Side-chain substitutions in a minibinder against a Rhodobacterales phasin

The chemical problem at this site is to cover a largely helical surface on which leucine, methionine and aromatic side chains lie among glutamines and charged groups. A binder has to bury the nonpolar patches while accommodating their polar neighbours. The target is a phasin family protein from Rhodobacterales, possibly a single domain of it, and the binder has 78 residues and two helices. All structures and effects described here come from computation, and none has been confirmed by experiment.

Target sequence: MGRSKTDTGAGSATATTMAGGPEAMRAWQAVFSESTRFISDRLQQDLETQKAMLACKTPAELLQVQAEFYKTAMDQYAKEAAHLYELMSKATESSLKQAGTAFSRGYDDVPL

Starting binder sequence: QNKLEKLIKENKELKEEVIKKYKKIIKEAKEEDEEEDEEDEEKYKLLEENFEIFLPIINFNPKEREIIEKIEKLEQQQ

In silico complex, binder last:
């Protein structure tokens, strides 16, 4: 069972995080946390849309709710793509910086 | 953590009500529109087709469903 505990090969993102140290770890954790938050926001919007449909009385109202849903969903996906891109860029930079620093300085992993 | 499970449950509970409501609204609109020409029939057919496309999007498209299931498994492993 030691292999499964130290088998960080389960994900190249995990291996990259370990190689990059605490700063890279936090950056990749931010990506994960943001993804979880986004899914929660999407579920909340889906719920609000369903409630709005239950309040409709006419086909025109149904179409209006659907149109608002599409607009909101598109806006959320666009904002999330930009936000995740920024977070992933920072995580990648942190991981590459730590790896490049190790090679450039030769072997100085700990000092600031 | 319970927030995701609560949201999933609430969305599932509303799904059947939304389907019933949509069908009721279309049925009542057809009944009030006593002139049954082809333009009206195509209008209601498009509304029903649009709803069938719409329903999977608001009710966890396959990608979101897969992600949610993965998150739930990770929480159970704690």
């Amino acid at each position: 069972m030691g292999r499964s505990k130290t088998d960080t090969g389960a994900g190249s993102a995990t291996a990259t995080t370990m190689a990059g140290g605490p700063e890279a770890m936090r950056a990749w954790q931010a990506v994960f946390s943001e993804s979880t938050r986004f899914i929660s926001d999407r579920l909340q919007q889906d719920l609000e849309t369903q409630k709005a449909m239950l309040a409709c009385k006419t086909p025109a109202e149904l179409l209006q709710v659907q149109a608002e849903f599409y607009k909101t969903a598109m806006d959320q996906y666009a904002k999330e793509a930009a936000h995740l891109y920024e977070l992933m860029s920072k995580a990648t930079e942190s991981s590459l910086k730590q790896a490049g620093t190790a090679f450039s300085r030769g072997y100085d992993d700990v000092p600031l | 953590q319970n927030k995701l499970e609560k949201l999933i449950k609430e969305n599932k509970e509303l799904k059947e009500e939304v389907i019933k409501k949509y069908k009721k609204i279309i049925k009542e609109a057809k009944e009030e529109d006593e002139e049954e020409d082809e333009e009206d029939e195509e209008k209601y057919k498009l509304l029903e087709e649009n709803f069938e496309i719409f329903l999977p999007i608001i009710n966890f498209n396959p990608k979101e469903r897969e992600i949610i299931e993965k998150i739930e498994k990770l929480e159970q492993q704690q």

Each variant is made from, and compared with, the best design so far, called the template. Substituted positions are always the binder's.

The first variant combines I to Y at position 8, A to I at position 29 and I to L at position 68. The original residues touch target L43, P59 and I39, respectively. In the prediction, these substitutions seem to leave affinity lower. No reliable bound arrangement emerges, so new contacts cannot be assigned. The larger side chains at 8 and 29 may crowd the interface, but neither is tested alone.

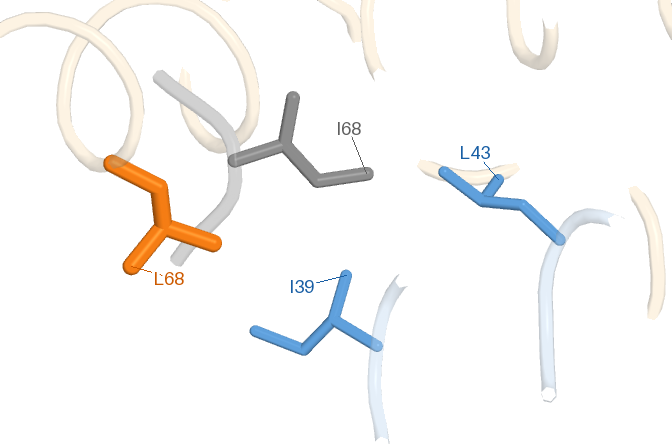
I to L at position 68 near target I39 and L43, with the variant overlaid on the earlier pose, the old side chain gray, the new one orange and target residues blue. Only one of the repeated predictions is pictured each time, with dashes for its possible hydrogen bonds; the description keeps to bonds found in a majority of the models.

K to R at position 21 replaces a lysine that lies against target L54 and hydrogen-bonds to the backbone of L54 and C56. For this binder, the substitution is predicted to be binding-neutral. Arginine keeps the L54 packing and the C56 bond, suggesting that either long, basic side chain can serve here.

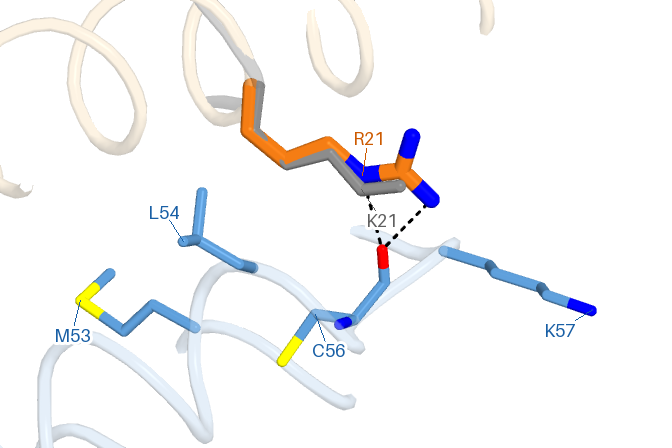
K to R at position 21, with target M53, L54, C56 and K57.

L to M at position 14 alters a residue resting on target L47 and Q50. With methionine in place, the modelled binder appears to match the template. The flexible side chain additionally reaches target K51 and L54, but touching more of the surface brings no evident gain.

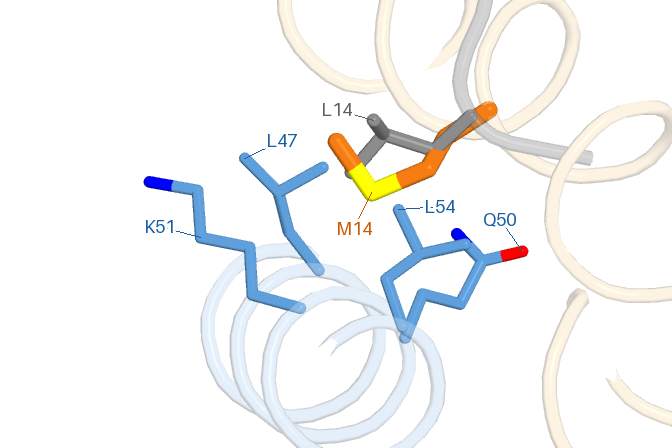
L to M at position 14, with target L47, Q50, K51 and L54.

N to H at position 50 replaces an asparagine hydrogen-bonded to target Q66. The variant's computed grip is no tighter or looser than before. Histidine gives up that bond and leans on target Y70, so the bond may be dispensable, or the new packing may offset its loss.

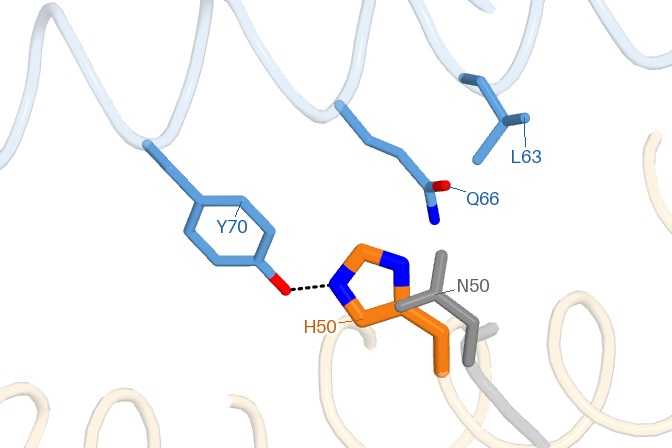
N to H at position 50, with target L63, Q66 and Y70.

Next come L to V at position 4, L to F at position 7 and F to L at position 54. Between them, the two leucines cover target I39, S40, L43 and Q44, while the phenylalanine meets target M53, Q66, F69 and Y70. Predicted binding is severely impaired. The variant has no dependable pose; reshaping two separate nonpolar patches at once may be too disruptive.

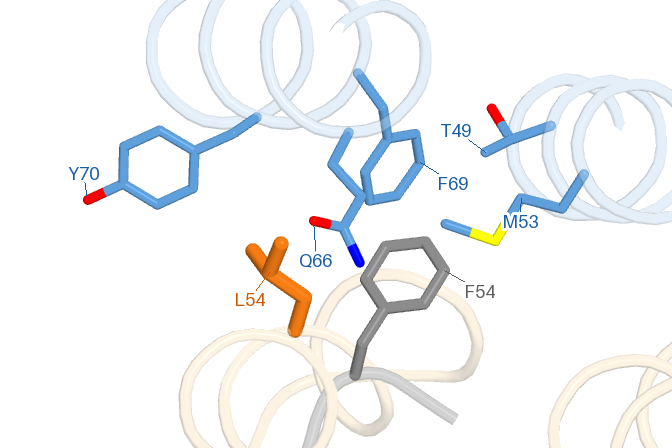
F to L at position 54, with target T49, M53, Q66, F69 and Y70.

I to G at position 53 removes a second-helix side chain that has no persistent contact with the target. This substitution would seem to leave predicted affinity higher, and the variant becomes the template. Glycine makes no contact either, but binder F51 now reaches target L62, L63 and Q66 as well as M53. The benefit is probably indirect, with lost bulk or added backbone freedom letting the nearby ring settle differently.

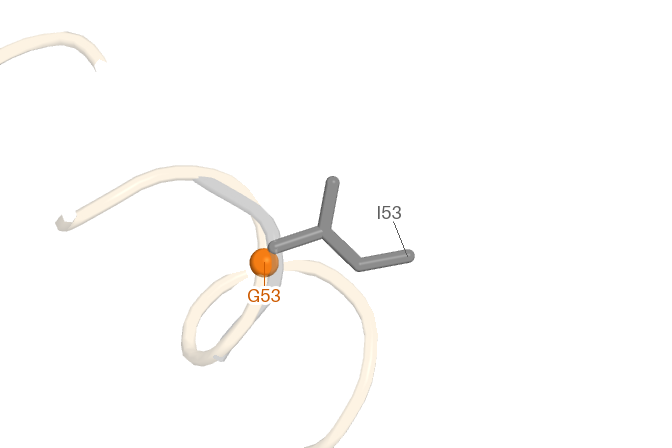
I to G at position 53, with no target residue near enough to be drawn.

The next variant carries V to Y at position 18, N to D at position 50 and F to N at position 60. In the template, the valine sits against target Q50, M53 and L54, the asparagine bonds to target Q66, and the phenylalanine touches target L43. Together the substitutions are expected to hinder binding. Aspartate preserves the Q66 bond, but tyrosine retains only M53 and the new asparagine leaves L43. Binder F51 also loses target M53 and Q66. Poorer nonpolar packing is a plausible cause, though the substitutions cannot be separated.

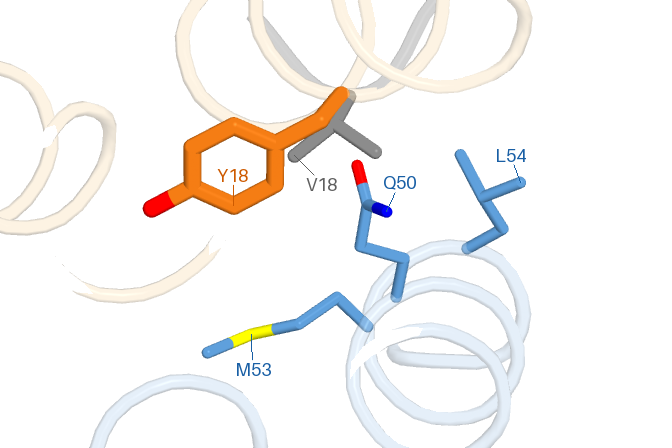
V to Y at position 18, with target Q50, M53 and L54.

N to L at position 11 is combined with F to L at position 54 and I to A at position 68. The asparagine hydrogen-bonds to target Q50 and the backbone of L43 and L47. The phenylalanine spans target T49, M53, Q66, F69 and Y70, and the isoleucine touches target I39. With these in place, the binder is predicted to fall far short of the template. L11 still packs but forms no hydrogen bonds, the leucine at 54 keeps only Q66, and alanine loses contact. Polar anchoring and aromatic coverage vanish together, and either loss could matter.

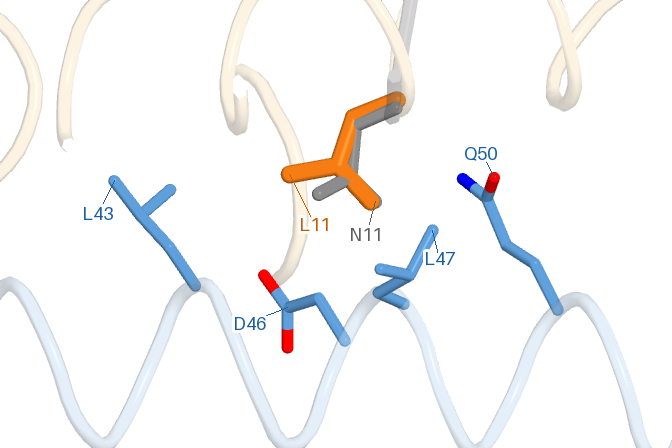
N to L at position 11, with target L43, D46, L47 and Q50.

F to M at position 51 replaces the ring lying among target M53, L62, L63 and Q66. The variant's modelled grip is looser than before. Methionine only grazes Q66, and binder N59 loses a hydrogen bond to target Q50. Nonpolar character alone is apparently insufficient here, and the shape of the ring probably counts.

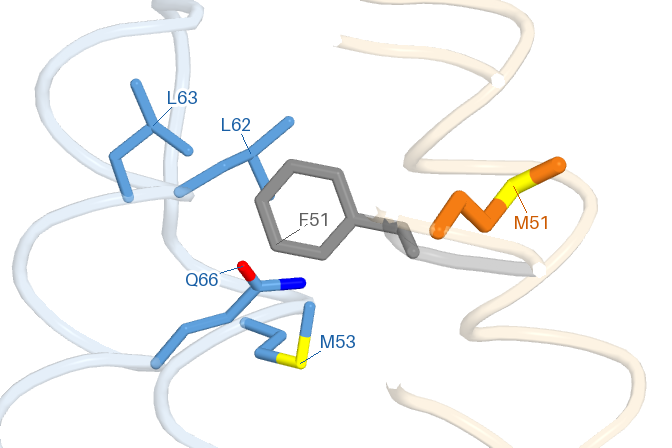
F to M at position 51, with target M53, L62, L63 and Q66.

Another variant combines I to L at position 25, K to E at position 73 and L to I at position 74. Only the first of these residues steadily touches the target, along the C56–T58 loop and at P59 and L62. Computed binding is essentially unchanged. Leucine covers the same residues and the other two positions stay off the interface, which is consistent with their tolerance.

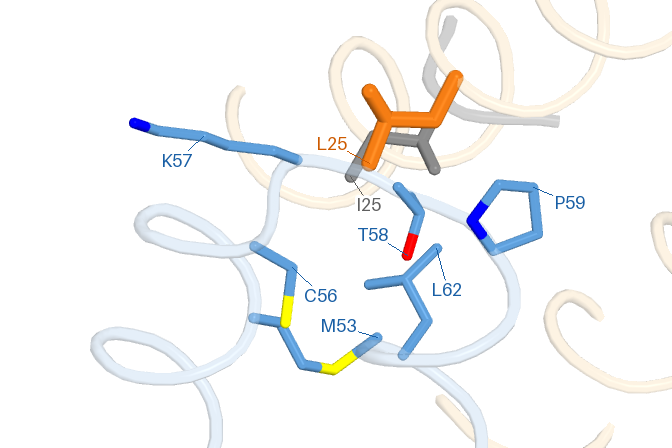
I to L at position 25, with target M53, C56, K57, T58, P59 and L62.

V to N at position 18 and F to T at position 51 alter two nonpolar residues that share target M53; they are joined by E to W at position 72, which has no regular contact. Predicted affinity would seem to be much lower. The pose shifts, with asparagine bonding to target Q50 and the L54 backbone, threonine barely reaching Q66, and tryptophan meeting target A67. The new bonds and packing apparently cannot replace the nonpolar cover lost around M53.

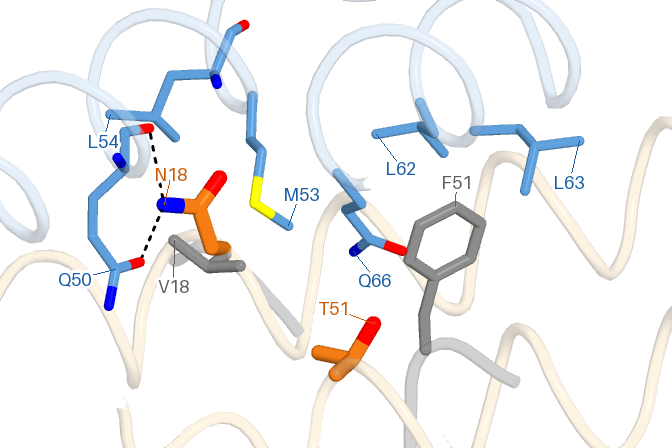
V to N at position 18 and F to T at position 51, with target Q50, M53, L54, L62, L63 and Q66.

F to P at position 51, on its own, removes the ring from target M53, L62, L63 and Q66. For this binder, the substitution is predicted to hinder binding greatly. Proline makes no lasting contact, the pose moves, and binder N50 loses its bond to target Q66. Lacking a backbone NH, proline probably disturbs the helix as well as vacating the patch.

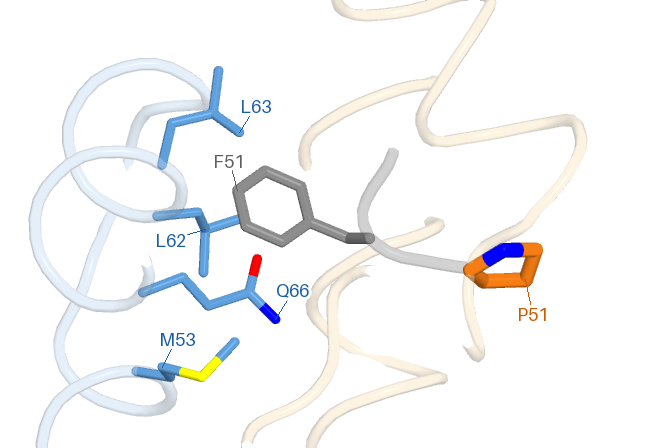
F to P at position 51, with target M53, L62, L63 and Q66.

The next substitutions are K to H at position 15, K to W at position 21 and F to W at position 51. The lysines brush target Q50 and engage target L54, respectively, and the phenylalanine occupies its patch beside target M53. The modelled binder appears to underperform the template. H15 makes a backbone hydrogen bond with Q50, and W21 bonds to the target backbone at M53, L54 and C56. W51, however, misses target L63, and binder F54 loses target T49 and M53. The larger ring may displace its neighbour, although its effect is not isolated.

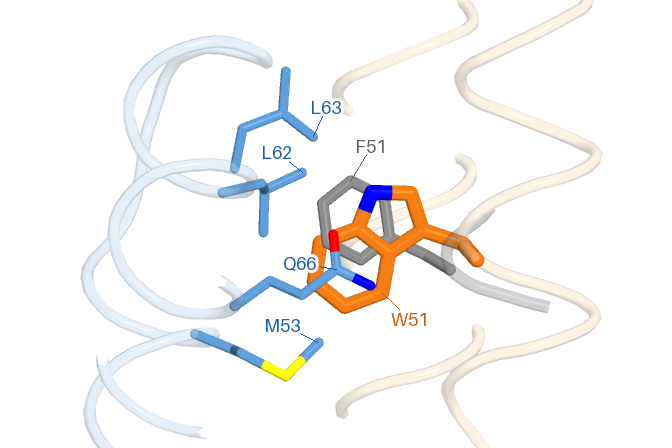
F to W at position 51, with target M53, L62, L63 and Q66.

L to T at position 14 accompanies N to V at position 50 and P to F at position 56. The leucine touches target L47 and Q50, the asparagine bonds to target Q66, and the proline has no stable contact. The variant's predicted grip is tighter than before, and it becomes the template. In a shifted pose, threonine keeps both contacts, while valine packs against target L63, Q66 and Y70 and bonds to Y70 through its backbone. F56 stays off the target. Better nonpolar packing at 50 and removal of a proline from the helix are both plausible contributors, but no single substitution can be credited.

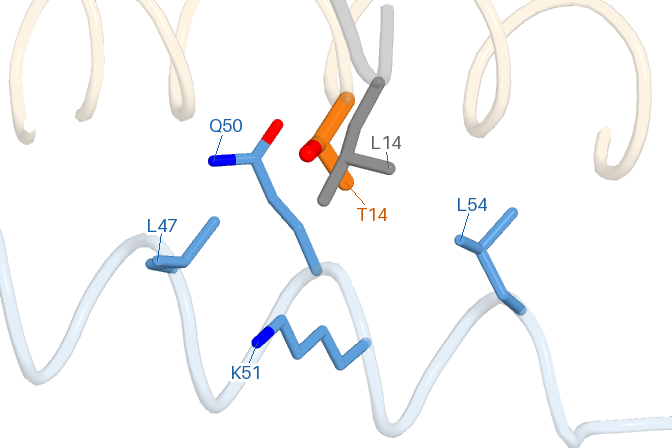
L to T at position 14, with target L47, Q50, K51 and L54.

K to M at position 15, I to F at position 57 and E to A at position 75 follow. The lysine has a backbone hydrogen bond with target Q50, the isoleucine lies on target F69 and Y70, and the glutamate skims target F32. Binding is computed to be impaired. Methionine and phenylalanine keep their predecessors' partners, and alanine loses only a marginal contact, so the contacts do not explain the decline.

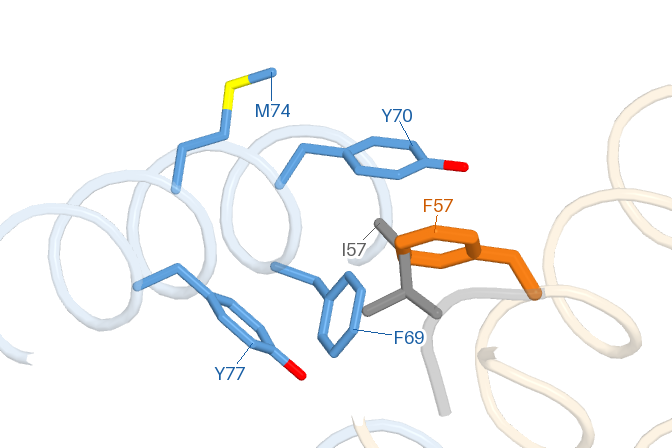
I to F at position 57, with target F69, Y70, M74 and Y77.

L to Q at position 7, N to P at position 11 and Y to F at position 22 all fall in the first helix. The leucine touches target L43 and Q44, the asparagine bonds to target Q50 and the L43 and L47 backbone, and the tyrosine meets target L62. The combination would seem to leave predicted affinity far lower. F22 keeps L62, but glutamine retains only L43, proline forms none of the bonds, and binder L4 and I8 lose their contacts. Losing N11 again coincides with a large decline, perhaps compounded by a distorted helix.

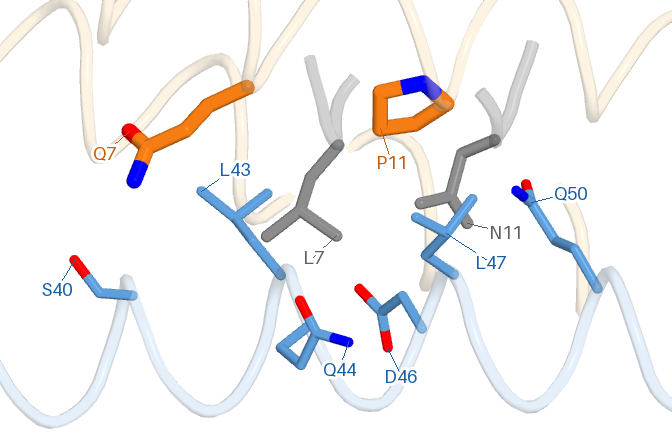
N to P at position 11 and L to Q at position 7, with target S40, L43, Q44, D46, L47 and Q50.

K to Q at position 15 changes only the residue with a backbone hydrogen bond to target Q50. For this binder, the substitution is expected to be binding-neutral. The bond persists, as it does with histidine and methionine, suggesting that it depends little on the side chain.

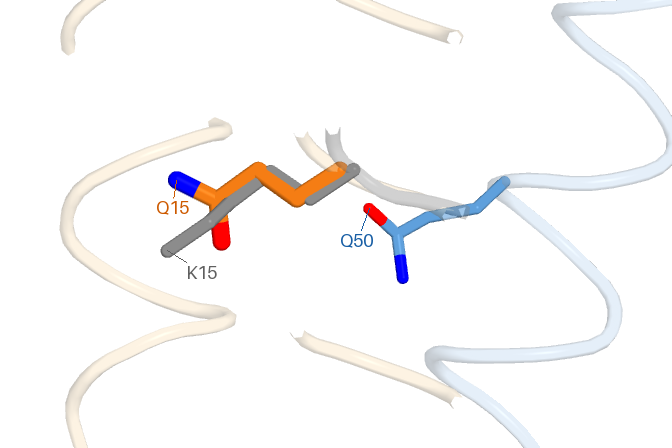
K to Q at position 15, with target Q50.

V to F at position 18 enlarges the residue seated against target Q50, M53 and L54. With phenylalanine in place, the binder is predicted to underperform the template by a wide margin. The ring touches the same residues and binder Y22 gains target Q66, but binder F51 loses M53. The space probably suits a small nonpolar group, which also fits the variants carrying tyrosine or asparagine here.

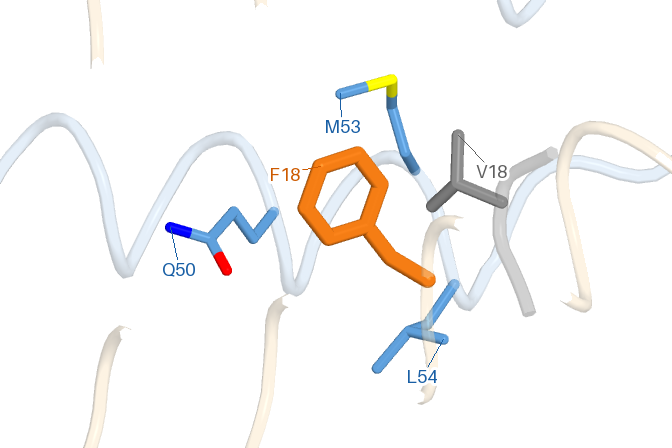
V to F at position 18, with target Q50, M53 and L54.

I to L at position 68, now on its own, alters a residue that only brushes target S35 and I39. The variant's computed grip is about the same as before. Leucine adds a faint contact with target F32 and remains peripheral, so this exchange seems an unlikely cause of the first variant's decline.

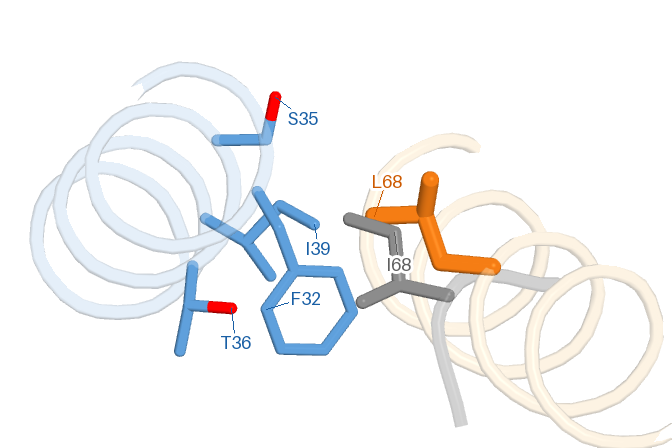
I to L at position 68, with target F32, S35, T36 and I39.

The best design overall carries I to G at position 53, L to T at position 14, N to V at position 50 and P to F at position 56. Its interface is modelled with confidence, and its predicted binding is far better than that of the starting design.

Final binder sequence: QNKLEKLIKENKETKEEVIKKYKKIIKEAKEEDEEEDEEDEEKYKLLEEVFEGFLFIINFNPKEREIIEKIEKLEQQQ

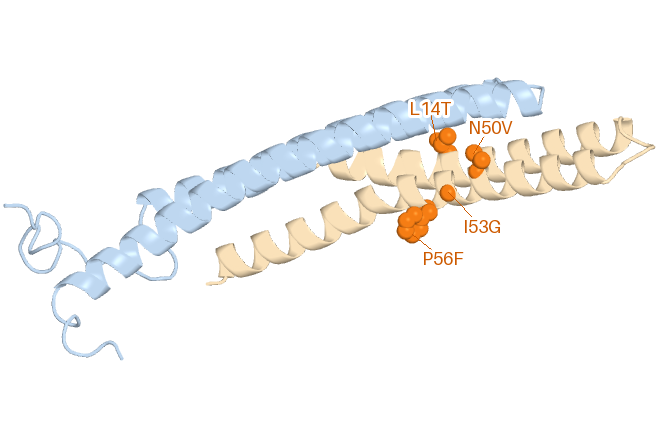
The final complex, with the target pale blue, the binder pale orange and side chains that differ from the start shown as orange spheres.

For this target, the predictions favor closely fitted nonpolar groups around target M53: a small valine at binder position 18 and phenylalanine at 51, both supported by single substitutions. They also favor phenylalanine at 54, beside target M53 and F69, and asparagine at 11, bonding to target Q50 and the nearby backbone, though that evidence comes from combined substitutions. Isoleucine or leucine at 25 covers the target loop, and lysine or arginine at 21 reaches the backbone beside it. Valine at 50 suits target L63, Q66 and Y70, while binder positions 14, 15 and 68 allow some variation. Positions without target contact also deserve attention, as glycine at 53 shows. The predictions argue against bulky rings at 18, replacing the phenylalanine at 51, placing proline at helical contact positions, and trading fitted nonpolar packing for extra hydrogen bonds.